The binder covers a mostly helical surface of a bacterial DUF2007 domain-containing protein. One stretch, near the N-terminus, mixes hydrophobic side chains with acidic and basic ones, and another runs out to the charged C-terminal tail. The binder is an antibody Fv with a heavy chain (HC) and a light chain (LC).

Target sequence: MKKVAVVENRFEADLVRDALEREGISCVIRSYEDTAYDGIYVLQKGWGAILVSEEDEARAEEILQELRRSWRRDR

Starting design: VH: EVQLVQSGAEVKKPGESLKISCKGSGYTFTYSHIHWVRQAPGQRLEWMGSIRTSLGTPAYNQKFKDRFVFSLDTSVSTAYLQISSLKAEDTAVYYCARVAGPERFYWGQGTTVTVSS VL: DIQMTQSPSSVSASVGDRVTITCSASQGIGNYLNWYQQKPGKAPKLLIYHASSLQSGVPSRFSGSGSGTDFTLTISSLQPEDFATYYCQYISLYVLTFGGGTKLEIK

Structure prediction before any mutation:
């Protein structure tokens, strides 16, 4: 599994999953809010990470770039 | 700017059907969710359900699983609420709302539906 | 499922009064809570997002506080245009949960 994004909240995580699923890409969301290492989470990471298979990494990164560009326009 | 524009007011009789449109602009339609909320005269806001605009997958509040259908036409950035077999109790203002983040929450102007004999 | 309990259901007040409205969640929701003002025949207007952040164009007499399960909307000095119904709302991507509303009436 390859980490393709750090996301800042649950909304971002779920929207990333939606965009990947639209393209047929499965992903795993790992939230750092519920980890036993909350102190480590606070130091280095956002809310959580999105992981995909190595096979899907390149396509997932393209989709994420488009999604984040859309989010910047929306802000 | 983000806008949600809903179709105009409807006056219907019991047993008829209607379809409310909610057209989004100023954002990428498939990167959000559309929610439907109703408010009967003098009543509180009532969440009806949502639709994932990426896949067209609806989720309904249990109260609204019958007679209410959410759908999309992504080619025109529009969500739809269809109500069949209308009843007098369906008289309400129906809102669509876009959710894409904690501060990215926008309402449509509302569509007034009156169902009377 | 998360439930939002809003109180009071109504309040009578005079211009110049300080008004406090509360909202409680059945479980922790962080600060994913909005406050809305709604006048008859109009869509709800966002006042406060993220529990305490004032929406652009909203007068500074409105403020929000709280996190977790207990939240408060305060109007520091009522104006004639503030008589309306107020709603709290838990917001998530998949579900919206509204409080029952508080009708603020002129005394």
């Amino acid at each position: 599994m390859k980490k393709v994004a750090v996301v800042e909240n649950r909304f971002e995580a779920d929207l990333v999953r939606d965009a990947l699923e639209r393209e047929g890409i499965s992903c795993v969301i790992r939230s750092y809010e519920d980890t036993a290492y909350d102190g480590i989470y606070v130091l280095q990471k956002g809310w959580g990470a999105i992981l995909v298979s190595e096979e899907d990494e390149a396509r997932a990164e393209e989709i994420l770039q488009e999604l984040r560009r859309s989010w910047r326009r929306d802000r | 700017e983000v806008q949600l524009v809903q179709s105009g007011a409807e006056v219907k009789k019991p047993g008829e059907s209607l379809k409310i449109s909610c057209k989004g602009s100023g954002y990428t339609f498939t990167y959000s969710h559309i929610h439907w909320v109703r408010q009967a005269p003098g009543q509180r806001l009532e969440w009806m359900g949502s639709i994932r605009t990426s896949l067209g997958t609806p989720a309904y509040n249990q109260k609204f699983k019958d007679r209410f259908v959410f759908s999309l036409d992504t080619s025109v950035s529009t969500a739809y609420l269809q109500i069949s077999s209308l009843k007098a109790e369906d008289t309400a203002v129906y809102y669509c709302a876009r959710v894409a983040g904690p501060e990215r929450f926008y309402w449509g102007q509302g569509t007034t539906v009156t169902v009377s004999s | 499922d998360i439930q939002m309990t809003q109180s009071p259901s109504s309040v009578s007040a005079s211009v110049g009064d300080r008004v406090t409205i509360t909202c409680s969640a059945s479980q922790g929701i962080g600060n994913y809570l909005n406050w809305y003002q709604q006048k008859p025949g109009k869509a709800p207007k966002l006042l406060i997002y993220h529990a305490s952040s004032l929406q652009s164009g909203v007068p500074s007499r409105f403020s929000g506080s709280g996190s977790g399960t207990d939240f408060t909307l305060t109007i520091s000095s009522l104006q004639p245009e503030d008589f309306a119904t107020y709603y709290c709302q838990y917001i998530s991507l998949y579900v919206l949960t509204f409080g029952g509303g508080t009708k603020l009436e002129i005394k």

Every structure and outcome described here is computed, and none is measured. Numbering is sequential along each chain rather than following an antibody scheme. Binder residues are marked HC or LC, and unmarked residues belong to the target. Each trial edits the best design so far and is compared with it, beginning with the starting design.

Trial 1. What does LC Tyr32Phe do to complex formation with the target?

Prediction: Complex formation is expected to be essentially unaffected. LC Tyr32, in CDR-L1, rests against Phe11, and phenylalanine does the same. The edit removes only the hydroxyl, which suggests that the ring is what this contact uses. The starting design stays in place.

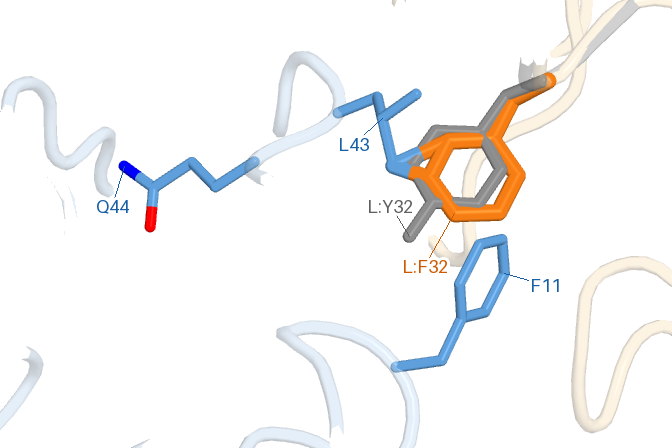
LC Tyr32Phe near Phe11, Leu43 and Gln44, with the old binder laid onto the new pose; in the close-ups the old side chain is gray, the new one orange and target residues blue. Dashes in these pictures mark polar contacts in a single prediction; the description keeps to bonds found in a majority of the models.

Trial 2. Should LC Ser92Trp go into an affinity-maturation round?

Prediction: No; it seems to undermine binding severely. LC Ser92, in CDR-L3, only grazes Phe11, and with tryptophan the complex cannot be modelled with confidence. An indole might seem a natural partner for a phenyl ring, but the neighbouring LC Ile91 and LC Leu93 already lie against Phe11, so there may be no room for it.

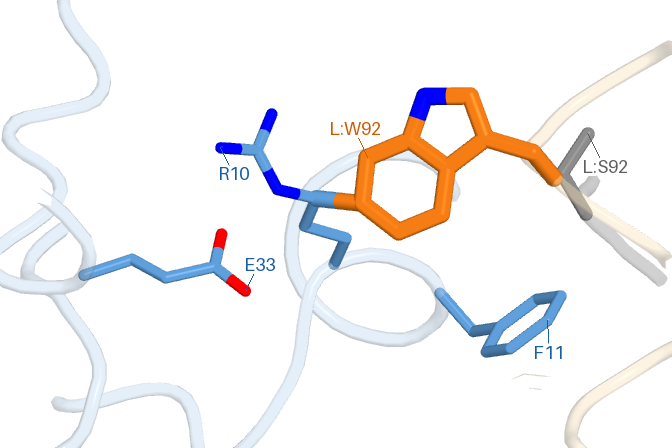
LC Ser92Trp with target residues Arg10, Phe11 and Glu33.

Trial 3. If LC Ser92Arg were adopted, would it be worth keeping for binding purposes?

Prediction: No, modelled binding declines sharply. The small serine at the edge of Phe11 becomes a long, charged side chain, and again no reliable arrangement emerges. Tryptophan and arginine differ in chemistry but are both large, so size is the likeliest shared problem. The serine stays.

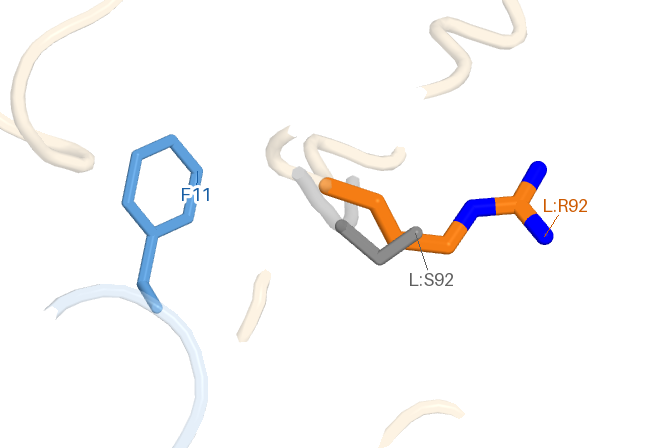
LC Ser92Arg beside Phe11.

Trial 4. Do HC Thr28His and LC Leu93Ile together improve or worsen binding?

Prediction: They are expected to worsen it. HC Thr28, in CDR-H1, hydrogen-bonds to Ser70 and Arg73, while LC Leu93 fits against Phe11, Asp14 and Leu15. The edited complex is too uncertain to show new contacts. Histidine may not reproduce the geometry of threonine's hydroxyl, and isoleucine, branching nearer the backbone, may fit less well than leucine. Either could be responsible, and both are dropped.

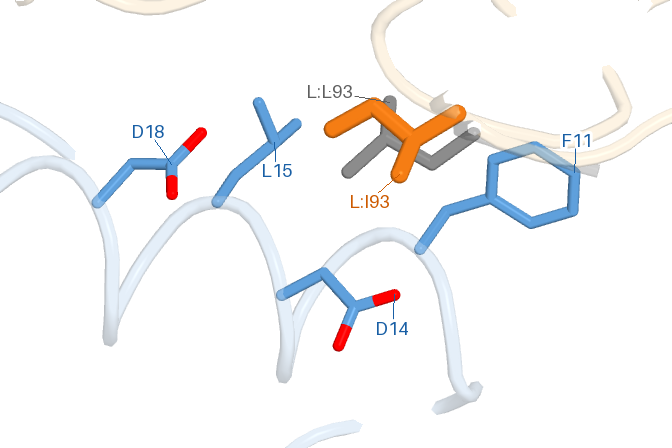
LC Leu93Ile with Phe11, Asp14, Leu15 and Asp18.

Trial 5. What outcome would you predict for HC Val99Gly?

Prediction: Complex formation is strongly disfavoured in the model. HC Val99, in CDR-H3, is part of the hydrophobic cluster around Phe11, and the glycine variant has no dependable placement on the target. Removing the side chain probably leaves a gap by the ring and may also loosen the loop. The valine is retained.

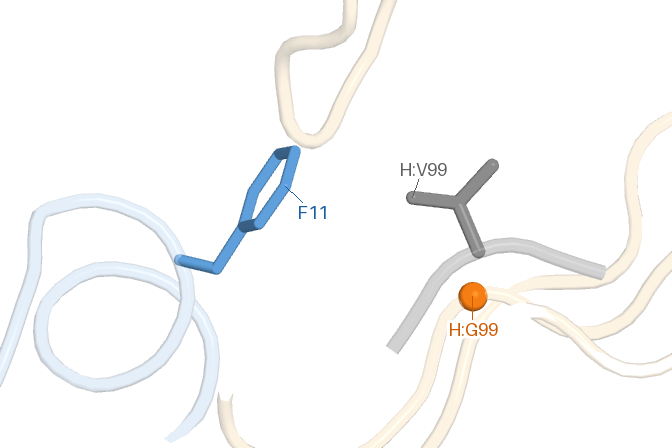
HC Val99Gly next to Phe11.

Trial 6. Does HC Arg104Met belong in an affinity-maturation round?

Prediction: No; it is expected to weaken binding. HC Arg104, in CDR-H3, lies along Trp71, Asp74 and Arg75 and forms a salt bridge with Asp74, although its charge is close to the like charge of Arg75. Methionine would relieve that repulsion but cannot make the bridge, and its binding mode is left unresolved. The arginine's polar interactions appear to be worth more than the repulsion costs, and it stays.

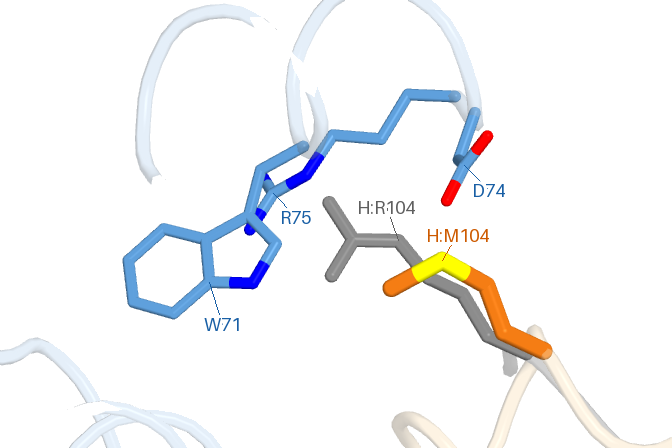
HC Arg104Met with Trp71, Asp74 and Arg75.

Trial 7. Would HC Tyr106Arg be worth keeping if adopted?

Prediction: Yes, computed binding improves with it. HC Tyr106, at the end of CDR-H3, just brushes Asp74, and the arginine makes no persistent contact with the target. Direct contacts therefore do not explain the gain. A longer-range attraction to Asp74 or an effect on loop shape is possible, but neither is demonstrated. The edit joins the best design so far.

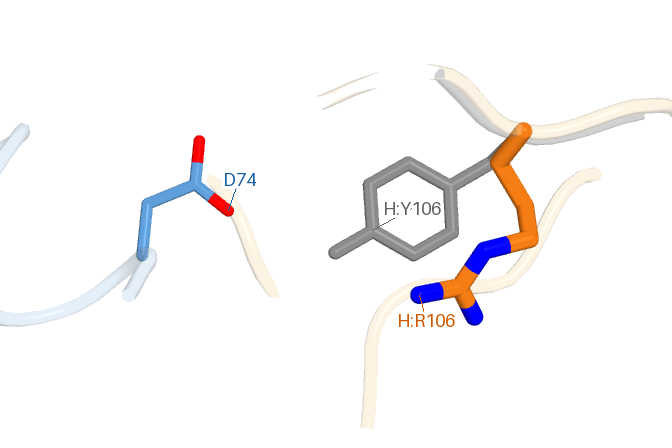
HC Tyr106Arg near Asp74.

Trial 8. Can you tell whether HC Arg52Gln improves or worsens binding?

Prediction: It worsens modelled binding. HC Arg52, in CDR-H2, forms salt bridges with Asp18 and Glu21. Glutamine still touches and hydrogen-bonds to Asp18, but it is neutral and no longer engages Glu21. Packing is also lost between HC Ser54 and Asp18, HC Leu55 and Glu21, and HC Arg104 and Trp71. A hydrogen bond seems a poor substitute for a positive charge at this acidic patch, and the edit is set aside.

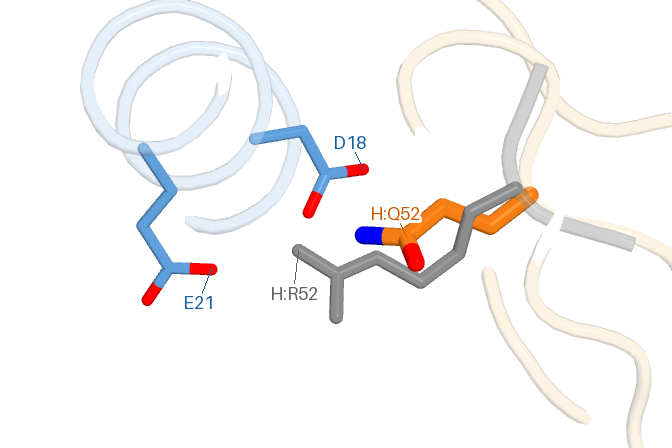
HC Arg52Gln facing Asp18 and Glu21.

Trial 9. How do HC Thr30Val and LC Tyr94Gln together affect complex formation?

Prediction: Complex formation is expected to be favoured. In CDR-H1, HC Val30 leans on Arg22 as the similarly shaped threonine does. In CDR-L3, LC Tyr94 only packs against Asp14, whereas glutamine hydrogen-bonds to it. An amide suits a carboxylate, and a methyl group may suit the aliphatic part of arginine, but the trial cannot divide the credit. Both edits are carried forward.

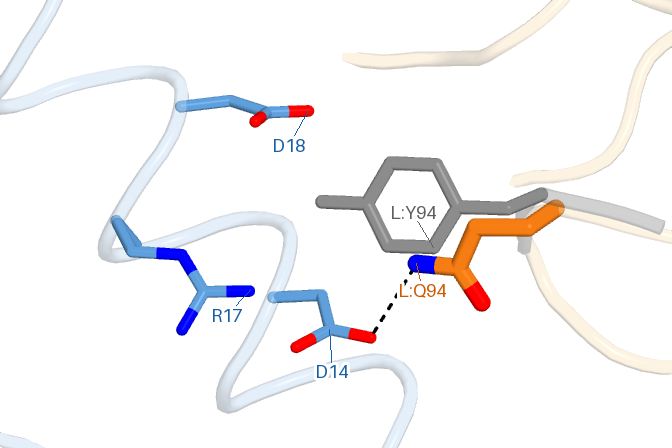
LC Tyr94Gln with Asp14, Arg17 and Asp18.

Trial 10. Should HC Tyr31His and HC Arg52Tyr go into an affinity-maturation round as a pair?

Prediction: No; they are expected to undermine binding badly. HC Tyr31, in CDR-H1, spans both helical stretches, touching Ala19, Glu66, Leu67 and Ser70, while HC Arg52 pairs with Asp18 and Glu21. The variant yields no trustworthy structure of the complex. Histidine offers a smaller, more polar ring, and tyrosine cannot form salt bridges. The loss of charge fits trial 8, though the share due to each edit is unknown. Neither is kept.

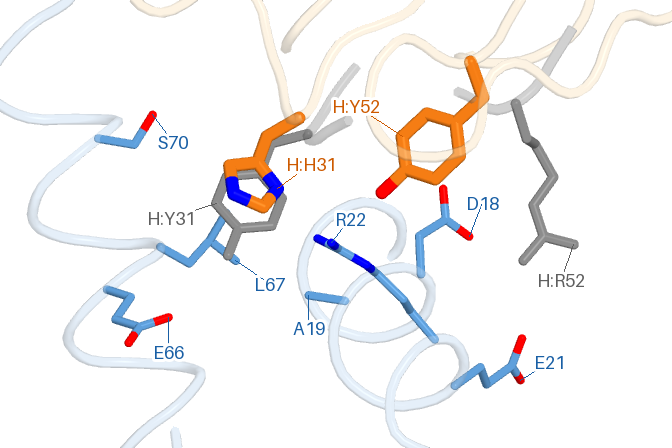
HC Tyr31His and HC Arg52Tyr among Asp18, Ala19, Glu21, Arg22, Glu66, Leu67 and Ser70.

Trial 11. If LC Val95Thr were adopted, would it be worth keeping?

Prediction: Not especially; modelled binding barely changes. Neither valine nor threonine at this CDR-L3 position makes a lasting contact with the target. A swap that preserves shape away from the contact surface plausibly has little to disturb. The best design so far is unchanged.

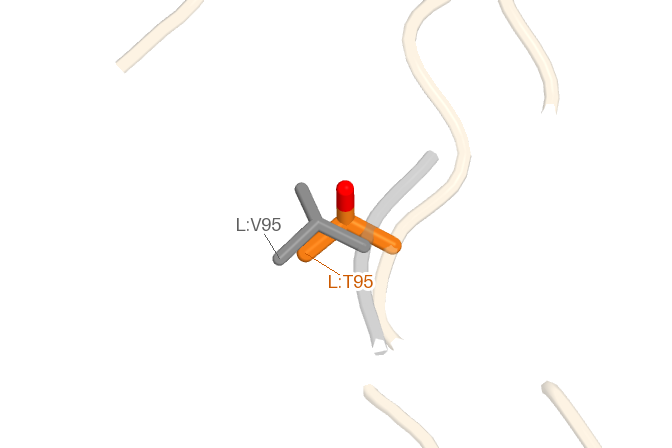
LC Val95Thr, with no target residue close enough to be drawn.

Trial 12. Does HC Arg52Leu improve or worsen binding to the target?

Prediction: It is expected to worsen it greatly. Leucine can offer Asp18 and Glu21 neither arginine's salt bridges nor a side-chain hydrogen bond, and the modelled complex becomes unreliable. Every replacement tried here removes the charge and fares worse. The milder loss with glutamine suggests that polarity makes up for part of it. HC Arg52 remains.

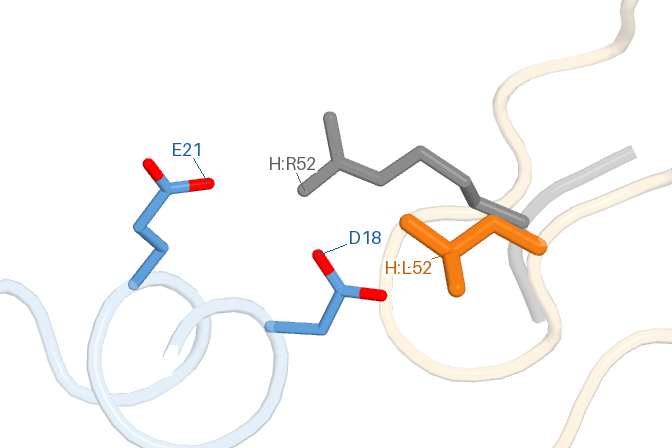
HC Arg52Leu opposite Asp18 and Glu21.

Trial 13. What would you predict for HC Arg98Ser combined with HC Pro102Asn?

Prediction: Complex formation is computed to be heavily disfavoured. Both residues lie in CDR-H3. HC Arg98 forms a salt bridge with Asp74, while serine has no stable target contact. HC Pro102 sits against Phe11, while asparagine hydrogen-bonds to Asp74 instead. Elsewhere, HC Val2 now touches Asp74, and HC Thr28 gains a backbone hydrogen bond to Ser70. These additions apparently cannot offset losing a charge pair and a rigid, nonpolar neighbour of Phe11. The edits cannot be judged separately, and both are discarded.

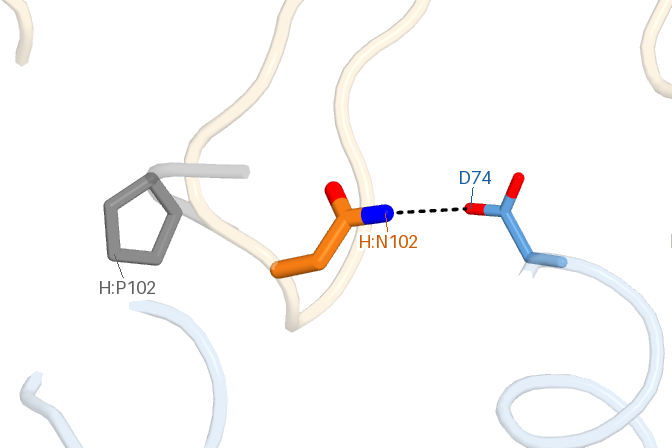
HC Pro102Asn near Asp74, with the old binder laid onto the new pose.

Trial 14. Should HC Thr28Ala with HC Tyr31Arg enter an affinity-maturation round?

Prediction: No; the pair seems to undermine binding. HC Thr28 hydrogen-bonds to Ser70, which alanine, lacking a hydroxyl, scarcely reaches. HC Arg31 keeps tyrosine's contact with Leu67 but loses Ala19, Glu66 and Ser70, and it forms no salt bridge with Glu66. HC Ser54 also stops packing against Arg22, and HC Arg104 loses a hydrogen bond to the Trp71 backbone. A broad ring probably fills this site better than a flexible chain, but either edit could account for the decline. Neither is adopted.

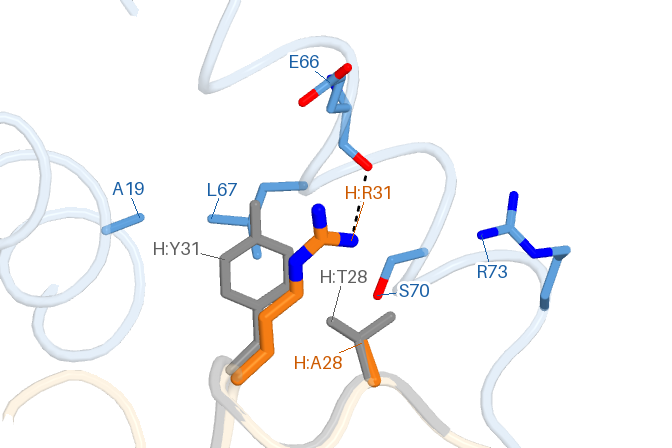
HC Tyr31Arg and HC Thr28Ala with Ala19, Glu66, Leu67, Ser70 and Arg73.

Trial 15. Would HC Gly101Leu be worth keeping for binding purposes?

Prediction: Yes, modelled binding improves with it. HC Gly101, in CDR-H3, makes only glancing contact with Phe11. Leucine reaches Glu12, Leu15 and Trp71, while HC Arg104 gives up its packing against Trp71. The new side chain probably fills vacant, largely hydrophobic space between the helical stretches. The edit is kept.

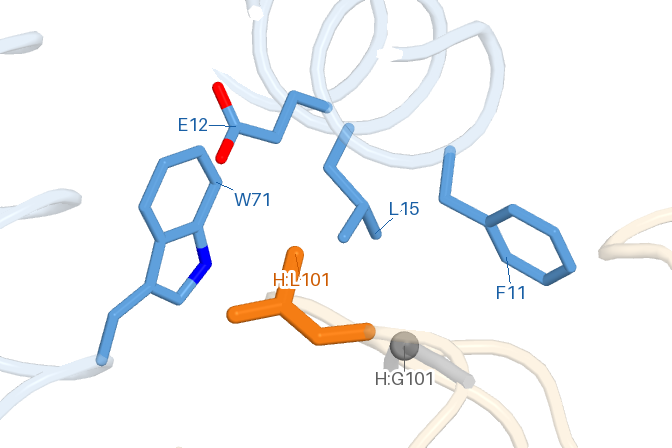
HC Gly101Leu among Phe11, Glu12, Leu15 and Trp71.

The best design overall carries HC Thr30Val, HC Gly101Leu, HC Tyr106Arg and LC Tyr94Gln. It is predicted to bind far better than the starting design, and its interface is modelled with confidence.

Final design: VH: EVQLVQSGAEVKKPGESLKISCKGSGYTFVYSHIHWVRQAPGQRLEWMGSIRTSLGTPAYNQKFKDRFVFSLDTSVSTAYLQISSLKAEDTAVYYCARVALPERFRWGQGTTVTVSS VL: DIQMTQSPSSVSASVGDRVTITCSASQGIGNYLNWYQQKPGKAPKLLIYHASSLQSGVPSRFSGSGSGTDFTLTISSLQPEDFATYYCQYISLQVLTFGGGTKLEIK

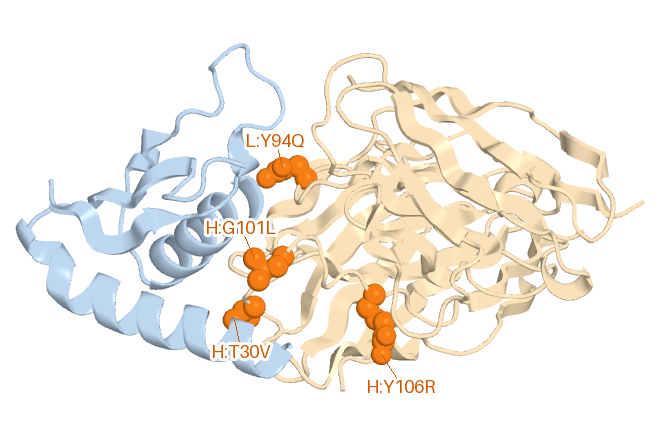
The whole final complex, with the target pale blue, the binder pale orange and the side chains that differ from the start as orange spheres.

For this target, the predictions favour a close hydrophobic fit bordered by complementary charges. Phe11 is surrounded by HC Val99, HC Pro102, LC Ile91, LC Leu93 and a ring at LC 32, where tyrosine and phenylalanine serve about equally. Leucine at HC 101 extends this packing to Leu15 and Trp71. The acidic patches favour arginine, with HC Arg52 at Asp18 and Glu21, and HC Arg98 and HC Arg104 at Asp74. Arginine is also preferred to tyrosine at HC 106, for reasons the contacts leave open.

The evidence is less direct for residues edited only in pairs, which include HC Arg98, HC Pro102 and LC Leu93. It also supports a hydrogen-bonding threonine at HC 28, tyrosine at HC 31, and the combination of HC Val30 against Arg22 with LC Gln94 at Asp14. The predictions argue against bulk at LC 92, removing the side chain at HC 99, and neutralising HC Arg52 or HC Arg104.